Researcher: How can a small protein grip a surface where oily side chains sit among lysines, beside a polar loop and an exposed strand? That is the problem at this site on prephenate dehydratase from Cytophagia.

The target sequence is: MTELGLLGPENTYHDMARQKFLPNVSHVLFHSFDDVFKALKEKRIKKALIAIKNNTSGLVGDNLERIKTSGHRILEQFELPIHLCLGSFKAANIESIKKIYSHPMAIKETKKFFVKYSHITFISSTSTVSAIHELKNNREKNSGVIASKEAIEANDLMLLSENIEDNSTNSTTFALVENA

The starting minibinder, 67 residues long, is: MTNEEAKQIVIEFLKDRYSEFEIFDYDDNILFPVFKPKSPDDKSDKKIIIIIYELDKKTRKLTLLYN

Predicted starting complex, target first:
Amino acid sequence: MTELGLLGPENTYHDMARQKFLPNVSHVLFHSFDDVFKALKEKRIKKALIAIKNNTSGLVGDNLERIKTSGHRILEQFELPIHLCLGSFKAANIESIKKIYSHPMAIKETKKFFVKYSHITFISSTSTVSAIHELKNNREKNSGVIASKEAIEANDLMLLSENIEDNSTNSTTFALVENA
Amino acid sequence: MTNEEAKQIVIEFLKDRYSEFEIFDYDDNILFPVFKPKSPDDKSDKKIIIIIYELDKKTRKLTLLYN
Repeated sequence: MTELGLLGPENTYHDMARQKFLPNVSHVLFHSFDDVFKALKEKRIKKALIAIKNNTSGLVGDNLERIKTSGHRILEQFELPIHLCLGSFKAANIESIKKIYSHPMAIKETKKFFVKYSHITFISSTSTVSAIHELKNNREKNSGVIASKEAIEANDLMLLSENIEDNSTNSTTFALVENA
Repeated sequence: MTNEEAKQIVIEFLKDRYSEFEIFDYDDNILFPVFKPKSPDDKSDKKIIIIIYELDKKTRKLTLLYN
């Protein structure tokens, strides 16, 4: 039985929270919150790390309500600062970037940084991690991604600019949850 | 006016003006990314953002966030 379950893939904000707050705990990554809650109920994992709110956008789905109604216990809560970076292929520079992939929320949260780069078009992705996969699959040298530093570096991409978010106080709260 | 009523007003506004958009409904805001219309010759499934609208649920203000 695995100690900890959380939403994947690697280097998403759940995995970053795990790396920061629970670095030495064995873990398994799931494809959905439904799968995490099912594994916890079925006792395939002892604990779960679950995002419950973001101080900018509010509650994360119905996760907090699901925790309360399932009889599970919150052991601890963690606050993870949310930082966004611009990444691309090696030898790129910001003046050569014509397309940027990311989630619409990340594009919204970095608007001030891109005001002076009106030539750039933005392509919507379902997550910042899938934006990285789209960038790499298309292999367009004049394209970039908005994602975490960790996700950019883990995917052998170059950081063109760090911490480009408009609001440096953005954070997400994660709950460490135990099957009661 | 409720947040659901405001949301529906924005949806009708967007439907009158644009061919494709999505709705990301959060606790404090709703984002409406609007996409470039696909031409018959376009084989790409890329969703190119031309505008992002945000509806603030506390103020009911609709803001043009991008382009």

Modeller: Every structure here is computer-predicted and every effect comes from comparing the predicted interfaces, so nothing is measured.

Researcher: Take I52M. The binder's Ile52, on its second strand, rests against target Ile107.

Modeller: The change is predicted to improve binding, and this design becomes the current lead. Met52 keeps that contact and adds the target's Pro104 and Lys108, probably because a longer, flexible side chain reaches further across their helix.

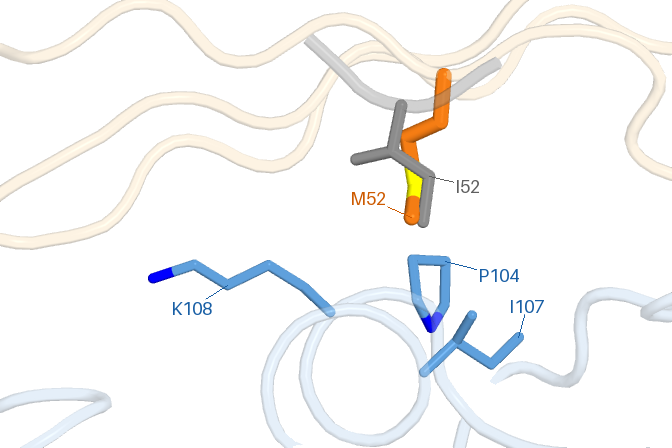
I52M beside target Pro104, Ile107 and Lys108, with the old side chain gray, the new one orange and target residues blue. Each close-up shows one of several predicted models, with close polar atoms joined by dashes; some don't hold up in repeat predictions, and the text doesn't count them.

Researcher: What about E22G/K46L, both in binder loops? Glu22 grazes target Ser124, while Lys46 touches target Ile123 and lies near target Lys99.

Modeller: Predicted binding improves, and both changes carry forward. Gly22 has no lasting contact, while Leu46 lies against the target's Tyr101 and Ile123. Removing a positive charge near Lys99 plausibly helps, though neither change is tested alone.

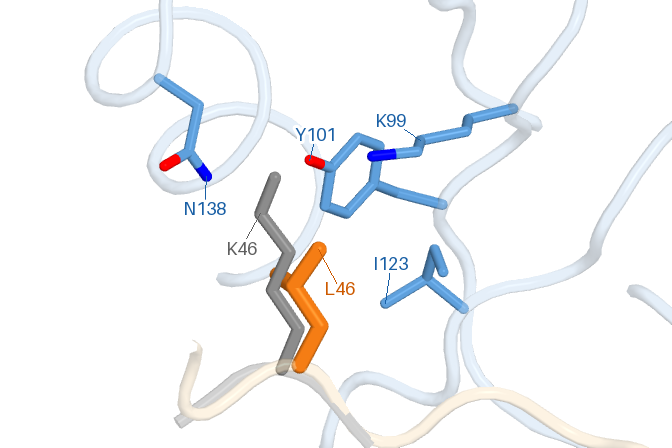
K46L with target Lys99, Tyr101, Ile123 and Asn138.

Researcher: And N29F? Asn29, on the binder's first strand, only brushes target Met105 and Lys108.

Modeller: Binding is predicted to stay about the same, so the current lead stands. Phe29 settles against both residues and target Ser57, but binder Leu46 loses target Tyr101, which may offset the gain.

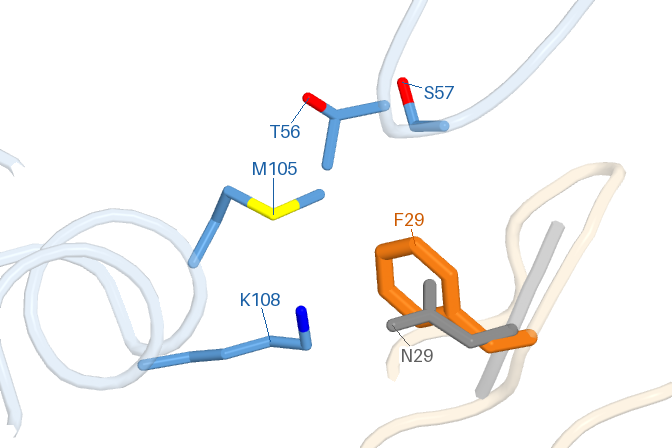
N29F with target Thr56, Ser57, Met105 and Lys108.

Researcher: Consider Y26N/P33N/L46V. The binder's loop residue Tyr26 contacts target Ser57 and Met105, its first-strand Pro33 meets target Pro104, and its Leu46 covers target Tyr101 and Ile123.

Modeller: Together these are predicted to impair binding severely. The binder cannot be placed reliably, so its new contacts are unknown. Lost nonpolar surface is a likely cause, but no single change can be blamed.

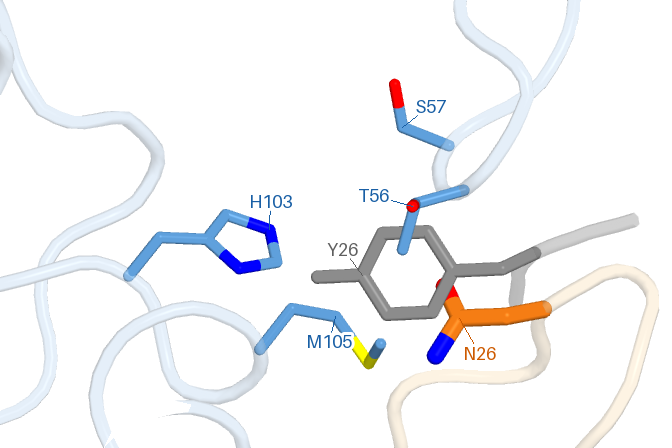
Y26N with target Thr56, Ser57, His103 and Met105.

Researcher: How does Y26E/V34M/L62V fare? Tyr26 leans on target Ser57 and Met105, while the binder's strand residues Val34 and Leu62 make no consistent target contact.

Modeller: Modelled binding is greatly impaired. Glu26 retains Met105 but loses Ser57, and the other two stay out of the interface. A carboxylate may be a poor substitute for a ring beside methionine, although the strand changes could also disturb the binder's fold.

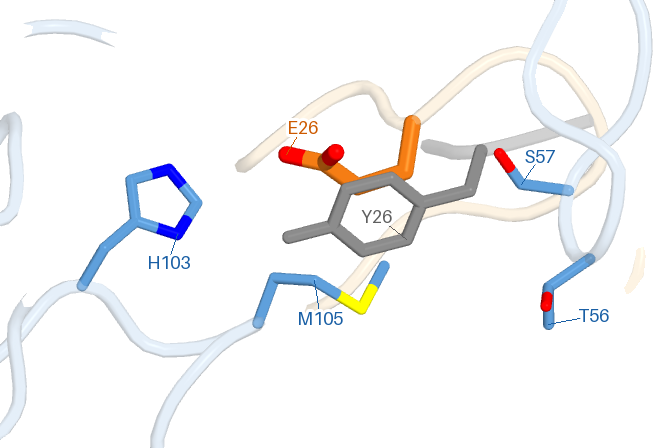
Y26E with target Thr56, Ser57, His103 and Met105.

Researcher: F35D/K47R changes two binder residues at target Ser124. Phe35 presses against it from the first strand, and Lys47, in a loop, forms a hydrogen bond with it between backbones.

Modeller: The pair is predicted to impair binding sharply, with no dependable arrangement of the complex. Arginine can offer the same backbone bond, so replacing the ring with a small acid is the likelier cause, though that is not isolated.

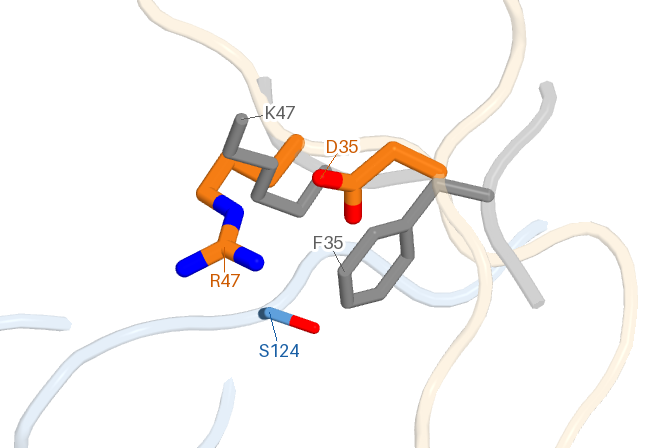
K47R and F35D with target Ser124.

Researcher: What of D28K/L46E? The binder's loop residue Asp28 skims target Asn55, and Leu46 sits on target Tyr101 and Ile123.

Modeller: Predicted binding hardly shifts, and the design is set aside. Lys28 touches target Gly58. Glu46 keeps leucine's contacts, forms a salt bridge with target Lys99 and hydrogen-bonds to target Tyr101 and Asn138. Binder Tyr26, however, loses target Ser57. That loss, or the cost of stripping water from charged groups, may cancel the new bonds.

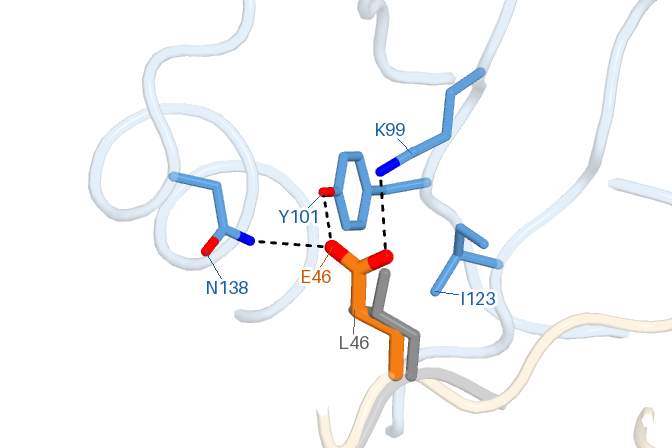
L46E with target Lys99, Tyr101, Ile123 and Asn138.

Researcher: What happens with L31I/L65W? The binder's first-strand Leu31 spans target Pro104, Met105 and Lys108. Its third-strand Leu65 touches target Lys108 and hydrogen-bonds through its backbone to target Lys111.

Modeller: These changes are predicted to impair binding heavily. Ile31 keeps only Lys108, while Trp65 rests on Lys111 but loses both the hydrogen bond and the Lys108 contact. Altered branching at 31 or added bulk at 65 may spoil the fit.

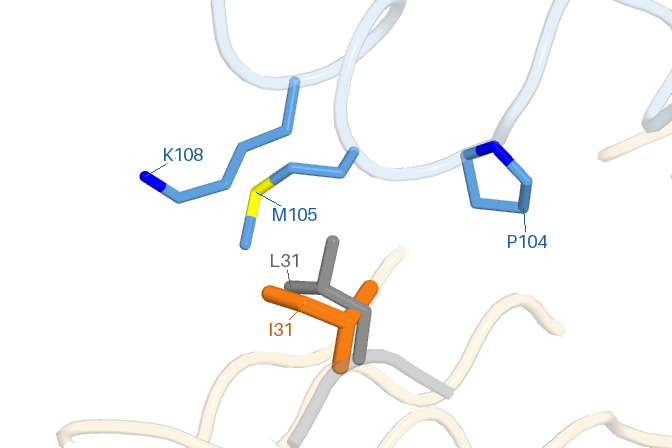
L31I with target Pro104, Met105 and Lys108.

Researcher: And K47N alone, where the binder's lysine makes a backbone hydrogen bond to target Ser124?

Modeller: Binding is expected to be essentially unchanged, so the current lead stays. Asn47 preserves the bond, though binder Tyr26 slips off target Ser57. Position 47 seems to contribute mainly through its backbone.

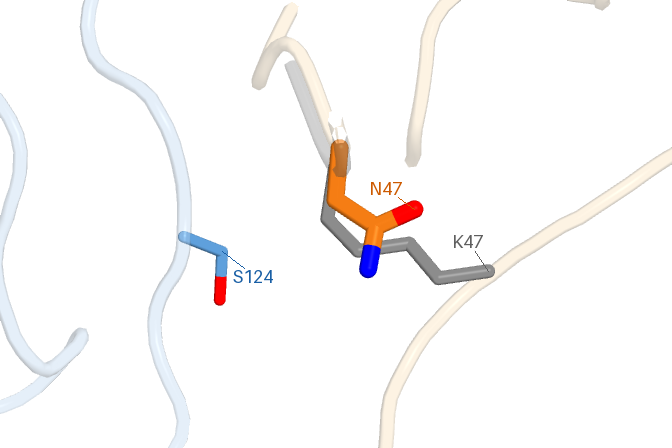
K47N with target Ser124.

Researcher: Y26R replaces the binder ring that lies against target Ser57 and Met105. What follows?

Modeller: By itself, this change is predicted to impair binding greatly, and no trustworthy placement emerges. A flexible, charged arginine probably cannot reproduce the ring's flat packing, a loss that would also fit the designs carrying asparagine or glutamate here.

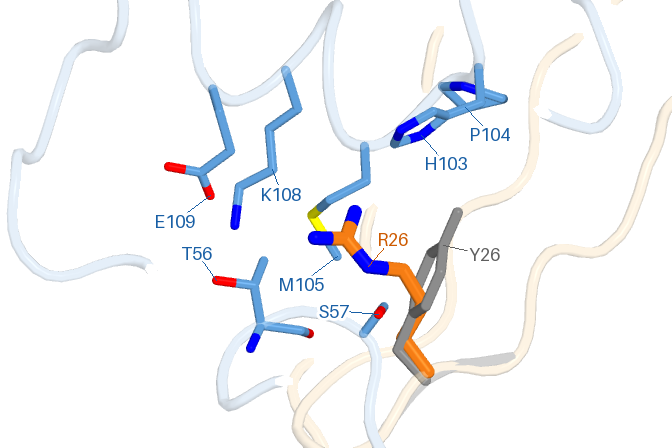
Y26R laid onto the earlier design's pose, with target Thr56, Ser57, His103, Pro104, Met105, Lys108 and Glu109.

Researcher: Take D25L/D27P/I49F, all in binder loops. Asp25 has no regular target partner, and Asp27 forms a salt bridge with target Lys53 and touches target Gly58. Ile49 lies against target Phe122 and Ser124, with a backbone bond to Phe122.

Modeller: A large impairment of binding is predicted, and the complex is too uncertain to read contacts from. Proline removes a charge and constrains the loop, while phenylalanine may crowd the target strand, but the effects of the three changes cannot be separated.

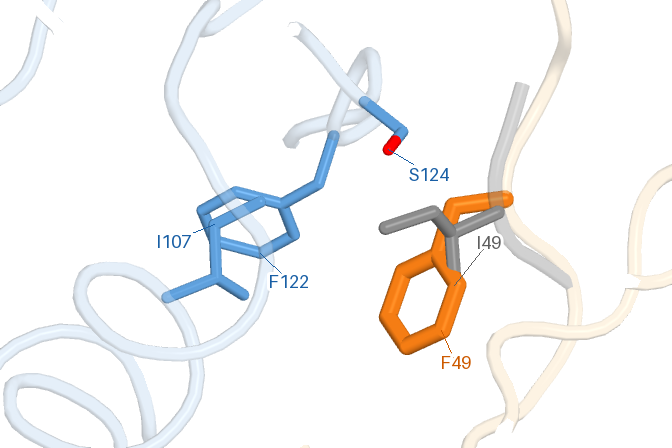
I49F laid onto the earlier design's pose, with target Ile107, Phe122 and Ser124.

Researcher: What about I49Y alone, replacing that same isoleucine against target Phe122 and Ser124?

Modeller: It is predicted to impair binding severely, leaving the binder's position unresolved. Both aromatic replacements fit the idea that a ring is too bulky where the two backbones must approach closely.

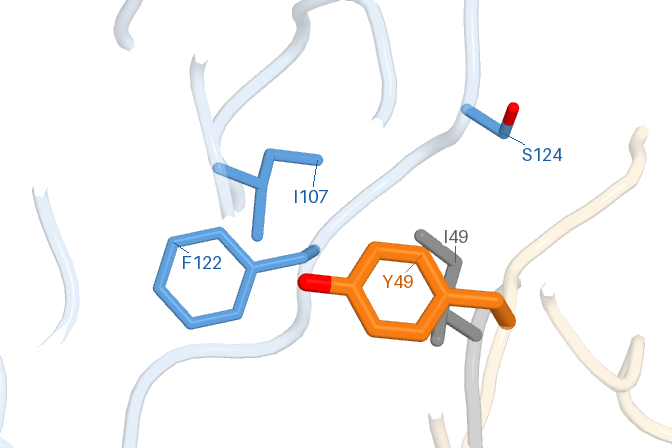
I49Y laid onto the earlier design's pose, with target Ile107, Phe122 and Ser124.

Researcher: And N29L/L31Y? Binder Asn29 just reaches target Met105 and Lys108, while Leu31 sits against both and target Pro104.

Modeller: Computed binding is strongly impaired, with no reliable contacts to inspect. Alongside L31I/L65W, this suggests that position 31 needs leucine's shape, though each design carries another change.

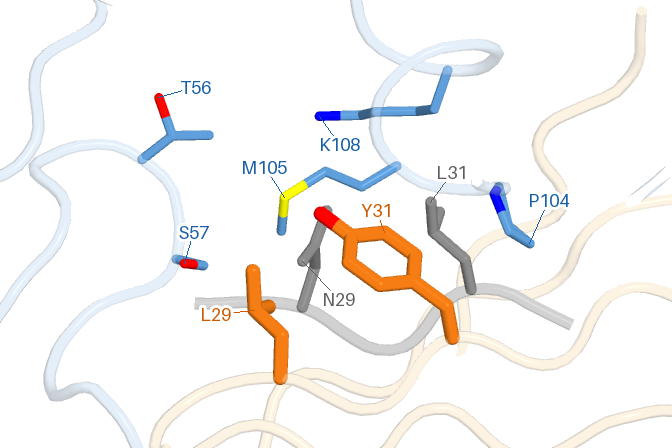
L31Y and N29L with target Thr56, Ser57, Pro104, Met105 and Lys108.

Researcher: How about K15G/F35Y/L46K? Lys15, in the binder's helix, has no persistent target contact. Phe35 meets target Ser124, and Leu46 meets target Tyr101 and Ile123.

Modeller: This set is predicted to impair binding. Tyr35 keeps its contact and adds a hydrogen bond to Ser124, but Lys46 loses Tyr101 and returns a positive charge near target Lys99. Repulsion is a plausible cause, and glycine may also loosen the helix.

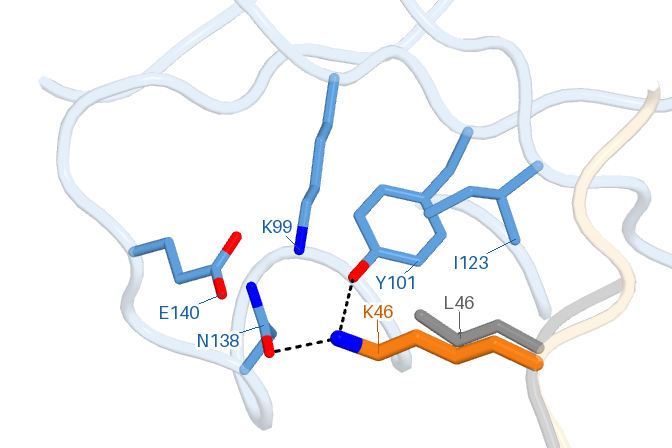
L46K with target Lys99, Tyr101, Ile123, Asn138 and Glu140.

Researcher: Consider D28K/N29F/Y66I. Binder Asp28 grazes target Asn55, Asn29 brushes target Met105 and Lys108, and third-strand Tyr66 rests on target Phe122.

Modeller: The combination is predicted to improve binding greatly and becomes the current lead. Lys28 hydrogen-bonds to the backbone of target Asn55, pairs backbones with target Ser57, and lies against Ser57 and Gly58. Phe29 spans target Thr56, Ser57, Met105 and Lys108. Binder Asp27 gains target Leu59, while Ile66 scarcely reaches target Ile107 and Phe122. Neither D28K nor N29F brings a gain in the earlier designs, so they may cooperate to seat the loop, but Y66I could also contribute.

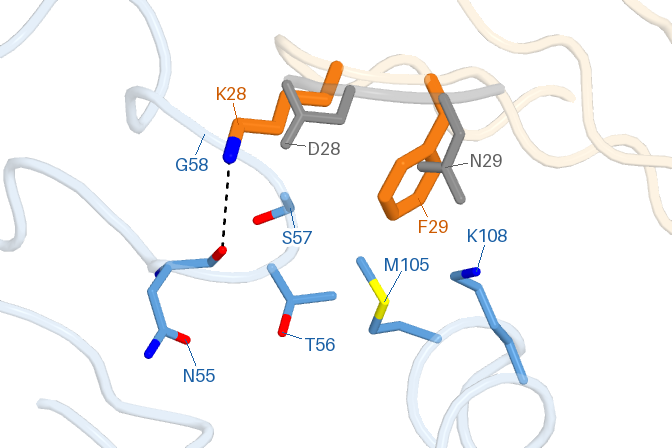
N29F and D28K with target Asn55, Thr56, Ser57, Gly58, Met105 and Lys108.

Researcher: What does L46E do here, where binder Leu46 touches only target Ile123?

Modeller: Predicted binding stays about level, so leucine remains. Glu46 forms a salt bridge with target Lys99, hydrogen-bonds to target Tyr101 and Asn138, and contacts Tyr101 and Ile123. Binder Ile48 also gains Ile123. The new bonds perhaps only repay the cost of displacing water.

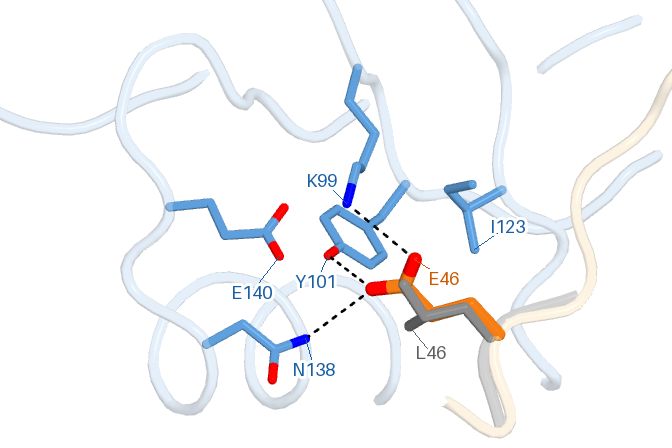
L46E with target Lys99, Tyr101, Ile123, Asn138 and Glu140.

Researcher: Which design is best overall?

Modeller: The one carrying E22G/D28K/N29F/K46L/I52M/Y66I, which is predicted to bind far better than the start, with a confidently modelled interface.

Its sequence is: MTNEEAKQIVIEFLKDRYSEFGIFDYDKFILFPVFKPKSPDDKSDLKIIIIMYELDKKTRKLTLLIN

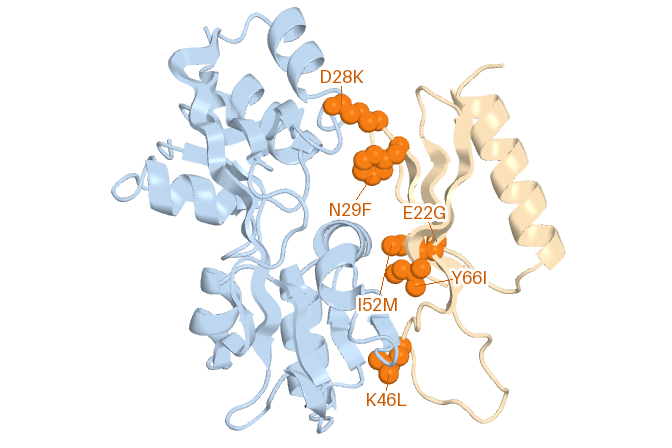
The final complex, with the target pale blue, the binder pale orange and side chains that differ from the start as orange spheres.

Researcher: What does this target want from a binder?

Modeller: The predictions favor closely fitted, largely nonpolar side chains over the target's Pro104, Met105 and Lys108, supplied by binder Tyr26, Leu31 and Met52. Binder Phe24 and Pro33 add packing, and Glu54 pairs with the lysine's charge. The predictions also favor binder Lys28 and Phe29 together against the target loop from Asn55 to Leu59, in the company of binder Ile66.

Along the target's Phe122 to Ser124, they favor backbone hydrogen bonds from binder positions 47 and 49, with isoleucine at 49 and Phe35 nearby. Binder position 47 accepts lysine or asparagine, and 46 accepts leucine or glutamate. The clearest things to avoid are arginine at 26 and tyrosine at 49. Less directly, the predictions argue against other polar replacements for the rings at 26 and 35, reshaping Leu31, and placing a positive charge beside target Lys99.